The starting design is a 126-residue nanobody that sets all three CDR loops against the Rho-binding antiterminator from Sodalis.

Target sequence: MTMNEEYQPINCDDYDNLELACTRHWVLNLTLRNGETVTGAAREMLSRKRVEYLVIEQAGVSQDIRLDHIASFTHPELGTVVVSAE

Starting nanobody: QVQLVESGGGLVQAGGSLRLSCAASGLTDDLNGMAWFRRAPGKEREFVAAIRWVSGRTYYADSVKGRFTISRDHAKNTVSLQMNSLRPEDTAVYYCAAAEVFLLKLAPLPGEYDYWGQGTRVTVSA

Predicted structure:
């Protein structure tokens, strides 16, 4: 089994903006560090096994995205937020 | 298996302060959130405060904001609750709780916590 990259916490302001998106039920456009894009409603902030995730839902399907795999996220109220390390 | 032990309860006059502590032991590496709840006589358990273990983000019930502060100590595997400006309505048994999976929207719900301490009594007299 290949071990995943060790989780690196993100900057607290970037965390706060994702938390706000969950509270406000915003749809975010995410760009991941591997270049992929994901669009979906911010549903939850989940922590498990010392890793932190944003739960995104699109068309009734949820996925958990590690916070440190997000390069940037966009919403009209925020503009584009570039995610940095803690 | 995780064990939680609360300490720091006692009798205090209104306007005073107490600091509660919760020590976690056992297989604690899987814990991702810790919280304090309280139960006053004749009432349901009430959420007080929670903290995410990794990031340190904190959440408070409206009734305690500005008066109570939750904190954690990674080295000691402890969570503390500093309670200032105490009032008689803060009288309750205070319980430490811990979760293997921590969710923002479910943090106030006691059913989302996997482990509980035995409680420490806080009495605030007029």
């Amino acid at each position: 089994m290949t071990m995943n990259e060790e989780y690196q916490p993100i900057n607290c302001d970037d965390y706060d903006n994702l938390e706000l998106a969950c509270t406000r039920h915003w749809v975010l456009n995410l760009t991941l560090r591997n270049g992929e894009t994901v669009t979906g409603a911010a549903r939850e902030m989940l922590s498990r096994k010392r890793v932190e995730y944003l739960v995104i839902e699109q068309a009734g399907v949820s996925q958990d995205i590690r916070l440190d795999h997000i390069a940037s996220f966009t919403h009209p109220e925020l503009g584009t937020v570039v995610v940095s390390a803690e | 298996q995780v064990q939680l032990v609360e300490s720091g309860g006692g009798l205090v006059q209104a306007g005073g302060s107490l600091r509660l502590s919760c020590a976690a032991s056992g297989l604690t590496d899987d814990l991702n959130g810790m919280a304090w709840f309280r139960r006053a006589p004749g009432k349901e358990r009430e959420f007080v405060a929670a903290i995410r273990w990794v990031s340190g983000r904190t959440y408070y019930a409206d009734s305690v904001k500005g008066r109570f502060t939750i904190s954690r100590d990674h080295a000691k595997n402890t969570v503390s609750l500093q309670m200032n400006s105490l009032r008689p309505e803060d009288t309750a048994v205070y319980y430490c709780a811990a979760a293997e999976v921590f969710l923002l929207k479910l943090a106030p719900l006691p059913g989302e916590y996997d482990y509980w301490g035995q409680g420490t009594r806080v009495t605030v007299s007029a």

Residues are numbered sequentially along each chain, not by an antibody scheme. CDR1 hydrogen-bonds to the target's loop residue R50. CDR2 reaches from that loop to a target helix bearing Y15, D16 and E19, while CDR3 pairs its backbone with the target strand at M45 and S47. All structures and binding changes here are computed predictions, and none has been checked by experiment.

Q: The binder's F102, in CDR3, shares a backbone hydrogen bond with target S47. Is the F102I mutant going to bind better or worse?

A: Far worse, by prediction, and no reliable binding arrangement emerges. A backbone bond alone cannot explain this, but the ring may help shape the loop.

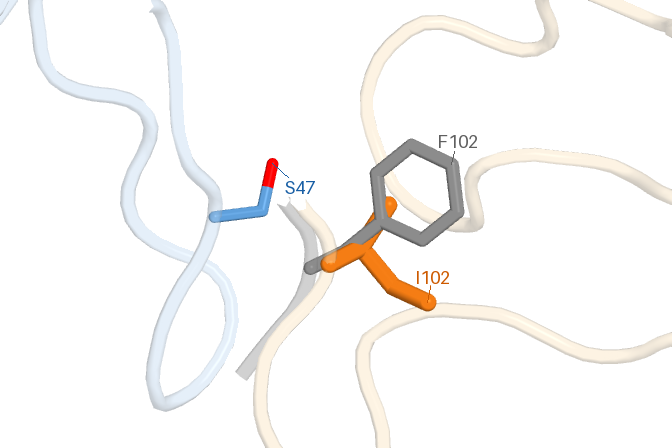
F102I beside target S47, with the old side chain gray, the new one orange and the target's residues blue. Each close-up shows one of several predicted models, with close polar atoms joined by dashes; the text follows the consensus of the predictions, so the two can differ.

Q: The binder's K105 lies against target C22 and E44 and hydrogen-bonds to E44 and the backbones of C22 and R43. What consequence does K105S have?

A: Predicted binding becomes much stronger, and this mutant becomes the running best. Serine bonds to target E44 through both side chain and backbone, and binder R57 gains a salt bridge to target E19. A short polar group probably fits here more easily than a long one.

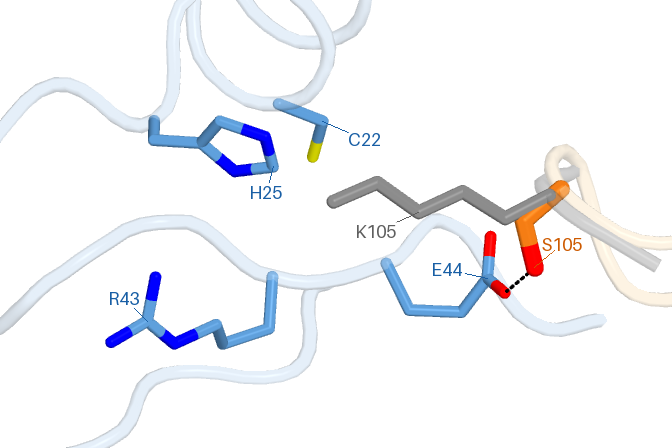
K105S with target C22, H25, R43 and E44.

Q: In CDR2, Y59 rests on target E19 and hydrogen-bonds to it. What does Y59I do to binding?

A: It greatly impairs predicted binding, leaving the nanobody's placement uncertain. Isoleucine has neither ring nor hydroxyl, so it presumably cannot hold the glutamate as tyrosine does.

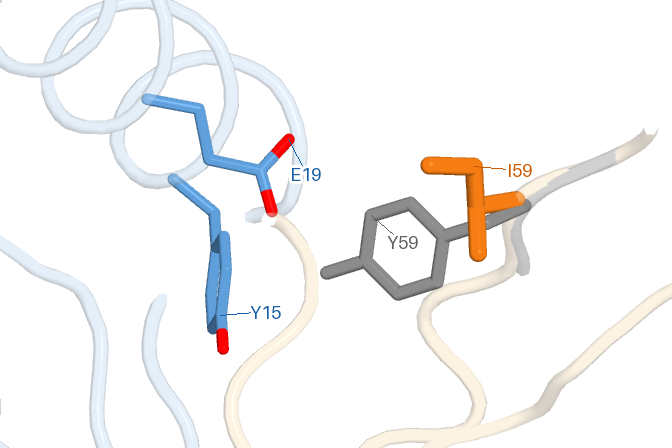
Y59I overlaid on the earlier design's pose, near target Y15 and E19.

Q: In CDR1, N32 nestles against target S47 and R48 and bonds to the backbone of R50. How does N32Q change binding?

A: It sharply erodes it in the model, which finds no convincing complex. The amide is retained, so the extra length is the likely problem.

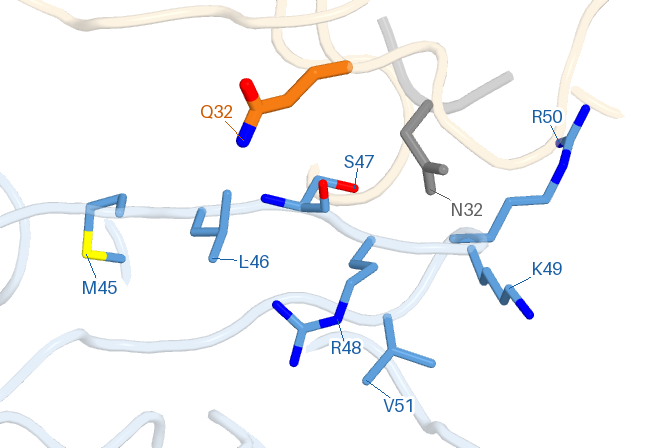
N32Q beside the target stretch from M45 to V51.

Q: Binder N32 and F102 both meet target S47. Binder L103 touches target E44 and L46, while L104 touches E19 and M45 and makes backbone bonds to E44 and M45. Will N32G/F102L/L103V/L104Y bind better or worse?

A: Far worse is the prediction, with no dependable docking. Any of the four replacements could be responsible.

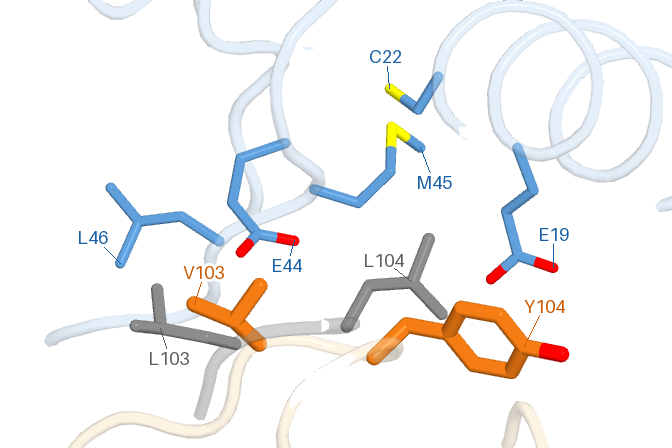
L104Y and L103V overlaid on the earlier design's pose, with target E19, C22 and E44 to L46.

Q: The binder's R52 hydrogen-bonds to target Y15, S47 and the M45 backbone, and presses against Y15 and M45. What consequence does R52I have?

A: Computed binding becomes stronger, and R52I joins K105S in the running best. Isoleucine only grazes target Y15, S47 and E52, so the contacts do not explain the gain. Perhaps burying arginine's charge costs more than its hydrogen bonds repay.

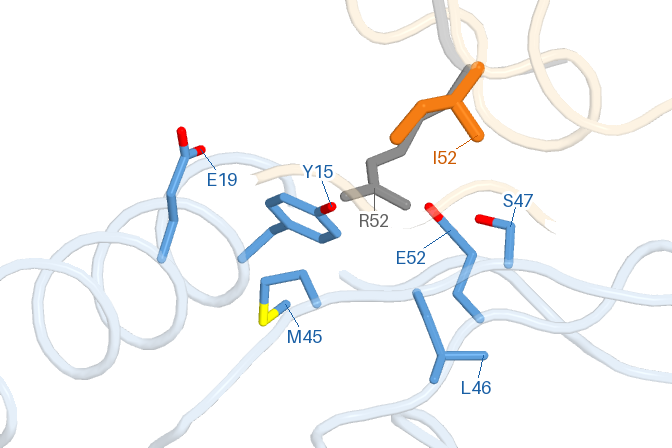
R52I among target Y15, M45, S47 and E52.

Q: Binder Y59 still hydrogen-bonds to target E19. What does Y59R do to binding?

A: It severely impairs modelled binding. Arginine forms a salt bridge with E19, while binder L104 shifts its packing from target M45 to Y15. An opposite charge is apparently no substitute for tyrosine's shape and hydroxyl.

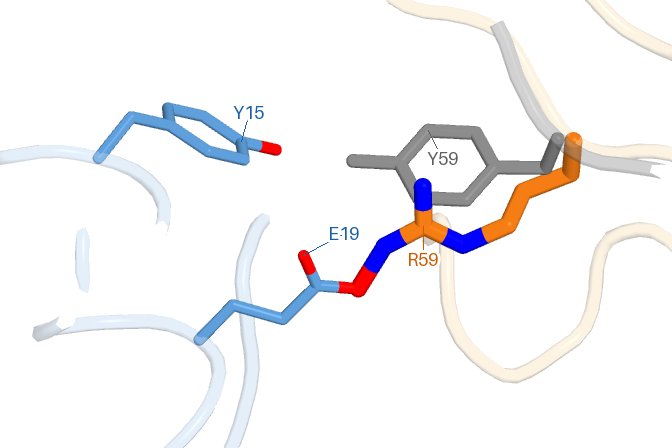
Y59R with target Y15 and E19.

Q: The backbones of binder D29 and L31 bond to target R50. Binder F102 and L104 pair with the target strand, L104 also touching E19. How does D29Y/L31W/F102L/L104K change binding?

A: It erodes predicted binding heavily. W31 and L102 keep their backbone bonds, but Y29 only brushes target R50, and K104 trades its strand bonds for a salt bridge to target E19. Binder T28 and Y59 also lose their bonds to target R50 and E19, respectively. These losses plausibly outweigh the new charge pair, though no single replacement can be blamed.

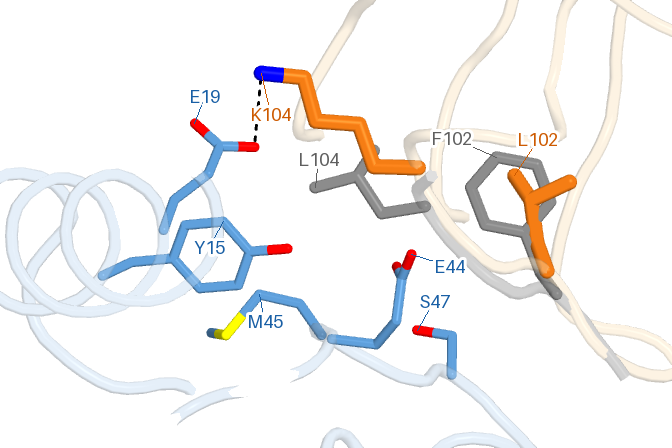
L104K and F102L with target E19, E44, M45 and S47.

Q: Binder R57 forms salt bridges with target D16 and E19, leans on Y15 and bonds to the C12 backbone. Binder residues 102 to 104 line the target strand. Is R57I/F102H/L103V/L104H going to bind better or worse?

A: Far worse, according to the calculation, which cannot place this mutant with confidence. Contacts with helix and strand may both suffer, but the effects cannot be separated.

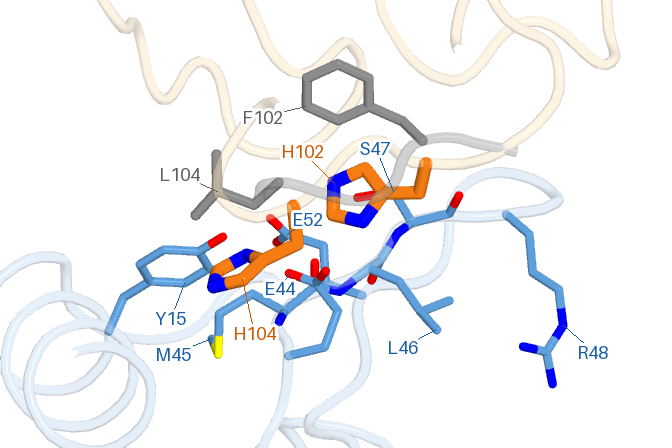
L104H and F102H overlaid on the earlier design's pose, with target Y15 and E44 to R48.

Q: Take binder R57 alone, with its salt bridges to target D16 and E19. What consequence does R57M have?

A: Binding is predicted to become weaker. Methionine lies against target C12 and Y15 but forms no salt bridges, suggesting that this acidic patch prefers a positive partner.

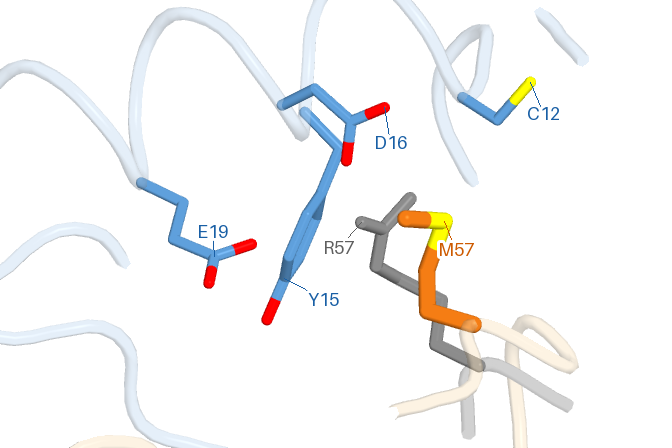
R57M with target C12, Y15, D16 and E19.

Q: Binder R57 faces that acidic patch, V101 touches target R48, L104 touches target E19 and M45, and E112 has no lasting target contact. What does R57K/V101E/L104A/E112L do?

A: It enhances predicted binding, and all four replacements enter the running best. K57 keeps both salt bridges, E101 rests on target R48, and A104 retains the backbone bonds and M45 contact. L112 still has no steady partner on the target, and binder Y59 gains a hydrogen bond to target Y15. An acid near R48 or less bulk at 104 might help, but neither is tested alone.

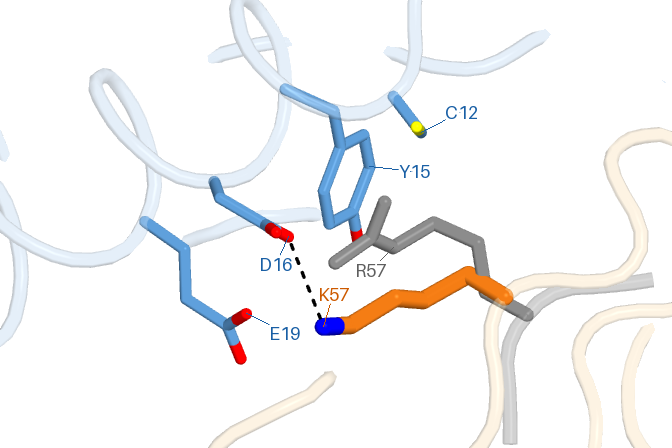
R57K with target C12, Y15, D16 and E19.

Q: Binder L103 lies across target E44 and L46. Briefly, how does L103W change binding?

A: It leaves computed binding about as it is, and the running best keeps leucine. Tryptophan touches the same residues, so there seems to be room for bulk but little reward.

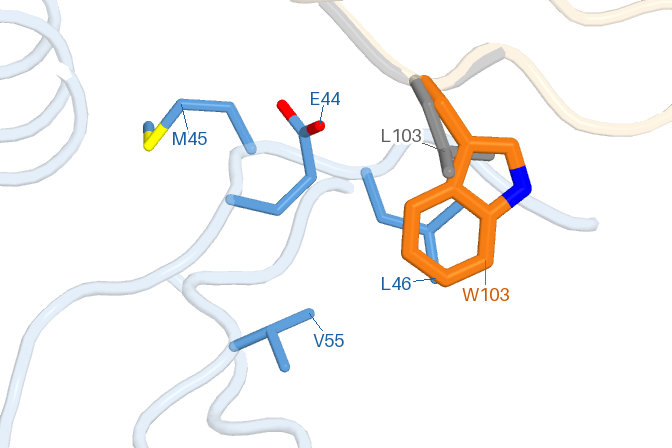
L103W with target E44, M45, L46 and V55.

Q: Binder N32 now bonds to target S47 and the backbones of K49 and R50, while touching R48. Will N32W bind better or worse?

A: Far worse, the model predicts, and no trustworthy complex forms. The large ring probably cannot fit where asparagine makes its bonds.

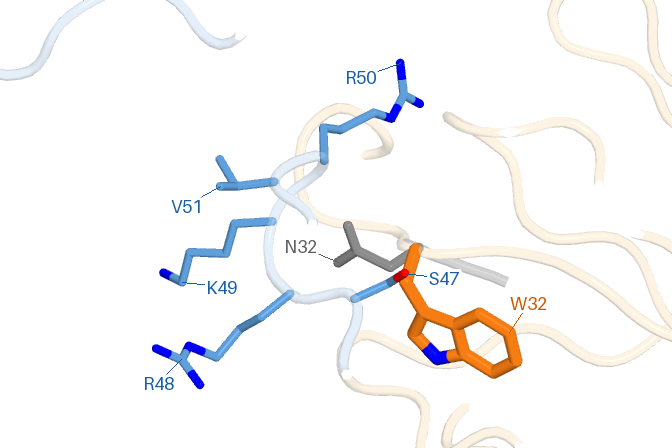
N32W beside target S47 to V51.

Q: With binder N32 making those same bonds to the target strand and loop, what consequence does N32R have?

A: Expected binding becomes much weaker, with no well-defined placement. Arginine can donate hydrogen bonds but, like glutamine and tryptophan, is probably too large here.

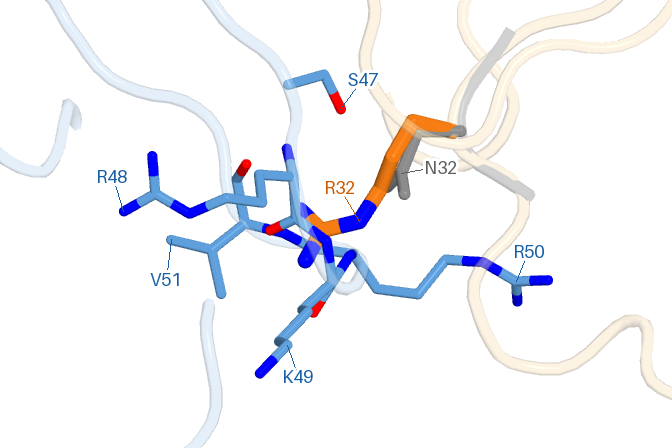
N32R overlaid on the earlier design's pose, beside target S47 to V51.

Q: Binder S105 holds target E44 through its hydroxyl and backbone. What does S105Q do to binding?

A: It impairs predicted binding. Glutamine keeps the backbone bond and reaches the target's R43 backbone, but its side chain merely rests on E44. This resembles the original lysine and suggests that serine's short, direct bond matters.

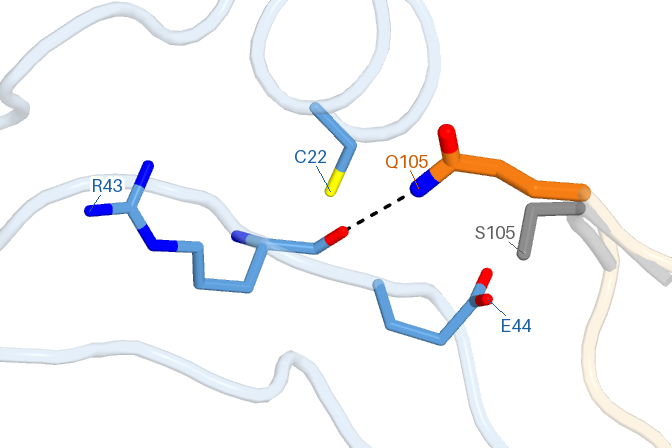
S105Q with target C22, R43 and E44.

Q: In CDR2, S55 touches target P9 and hydrogen-bonds to target E52. How does S55T change binding?

A: It erodes modelled binding. Threonine touches E52 without bonding, and binder N32 and Y59 lose their bonds to target K49 and Y15, respectively. The added methyl may misdirect the hydroxyl and nudge the interface.

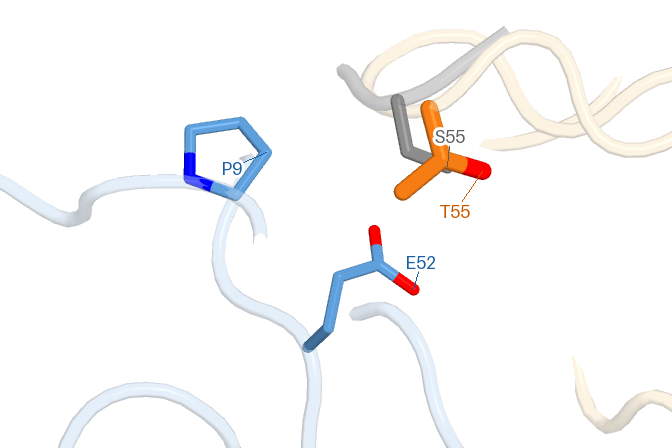
S55T with target P9 and E52.

Q: Binder F102 still pairs its backbone with target S47. Is F102T going to bind better or worse?

A: Far worse, in the prediction, although that bond survives. Binder S55 gains contacts with target Y15 and E52, while N32 and Y59 lose their bonds to target K49 and Y15. As with isoleucine, a branched side chain may fail to support the loop as the ring does.

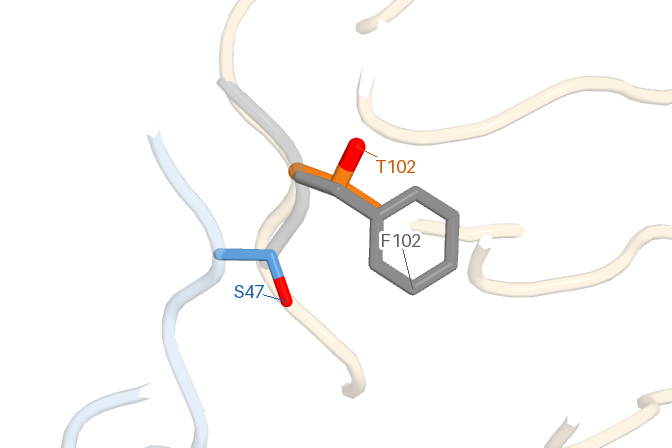
F102T beside target S47.

The best design overall is R52I/R57K/V101E/L104A/K105S/E112L. It is predicted to bind far better than the start, with a confidently modelled interface.

Final nanobody: QVQLVESGGGLVQAGGSLRLSCAASGLTDDLNGMAWFRRAPGKEREFVAAIIWVSGKTYYADSVKGRFTISRDHAKNTVSLQMNSLRPEDTAVYYCAAAEEFLASLAPLPGLYDYWGQGTRVTVSA

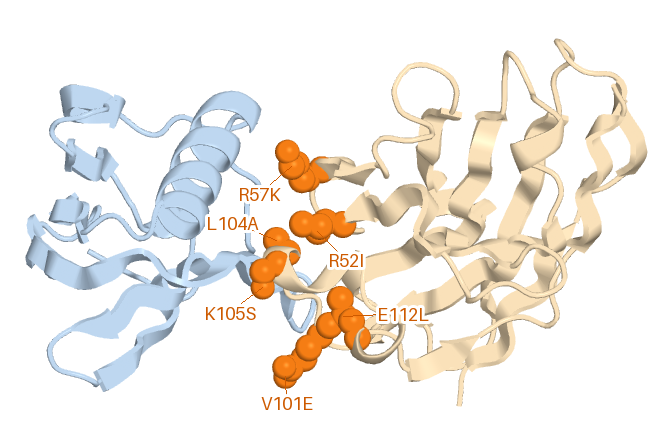
The whole final complex, with the target pale blue, the binder pale orange and the side chains that differ from the start as orange spheres.

The predictions favor a binder whose CDR3 backbone pairs with the target strand at M45 and S47, with phenylalanine at 102 and a small serine at 105 bonding to target E44. Binder position 103 accepts leucine or tryptophan, and alanine serves at 104, at least alongside its companion replacements. Facing the target helix, they favor a positive side chain at 57 for D16 and E19, tyrosine at 59, and isoleucine over arginine at 52. Around target R50 and E52, they favor intact CDR1 backbone bonds and compact polar residues, with asparagine at 32 and serine at 55.

They argue against larger side chains at binder positions 32, 55 and 105, against losing the charge at 57, and against giving up tyrosine at 59 or phenylalanine at 102. For this target, a new salt bridge does not appear to make up for a disturbed fit.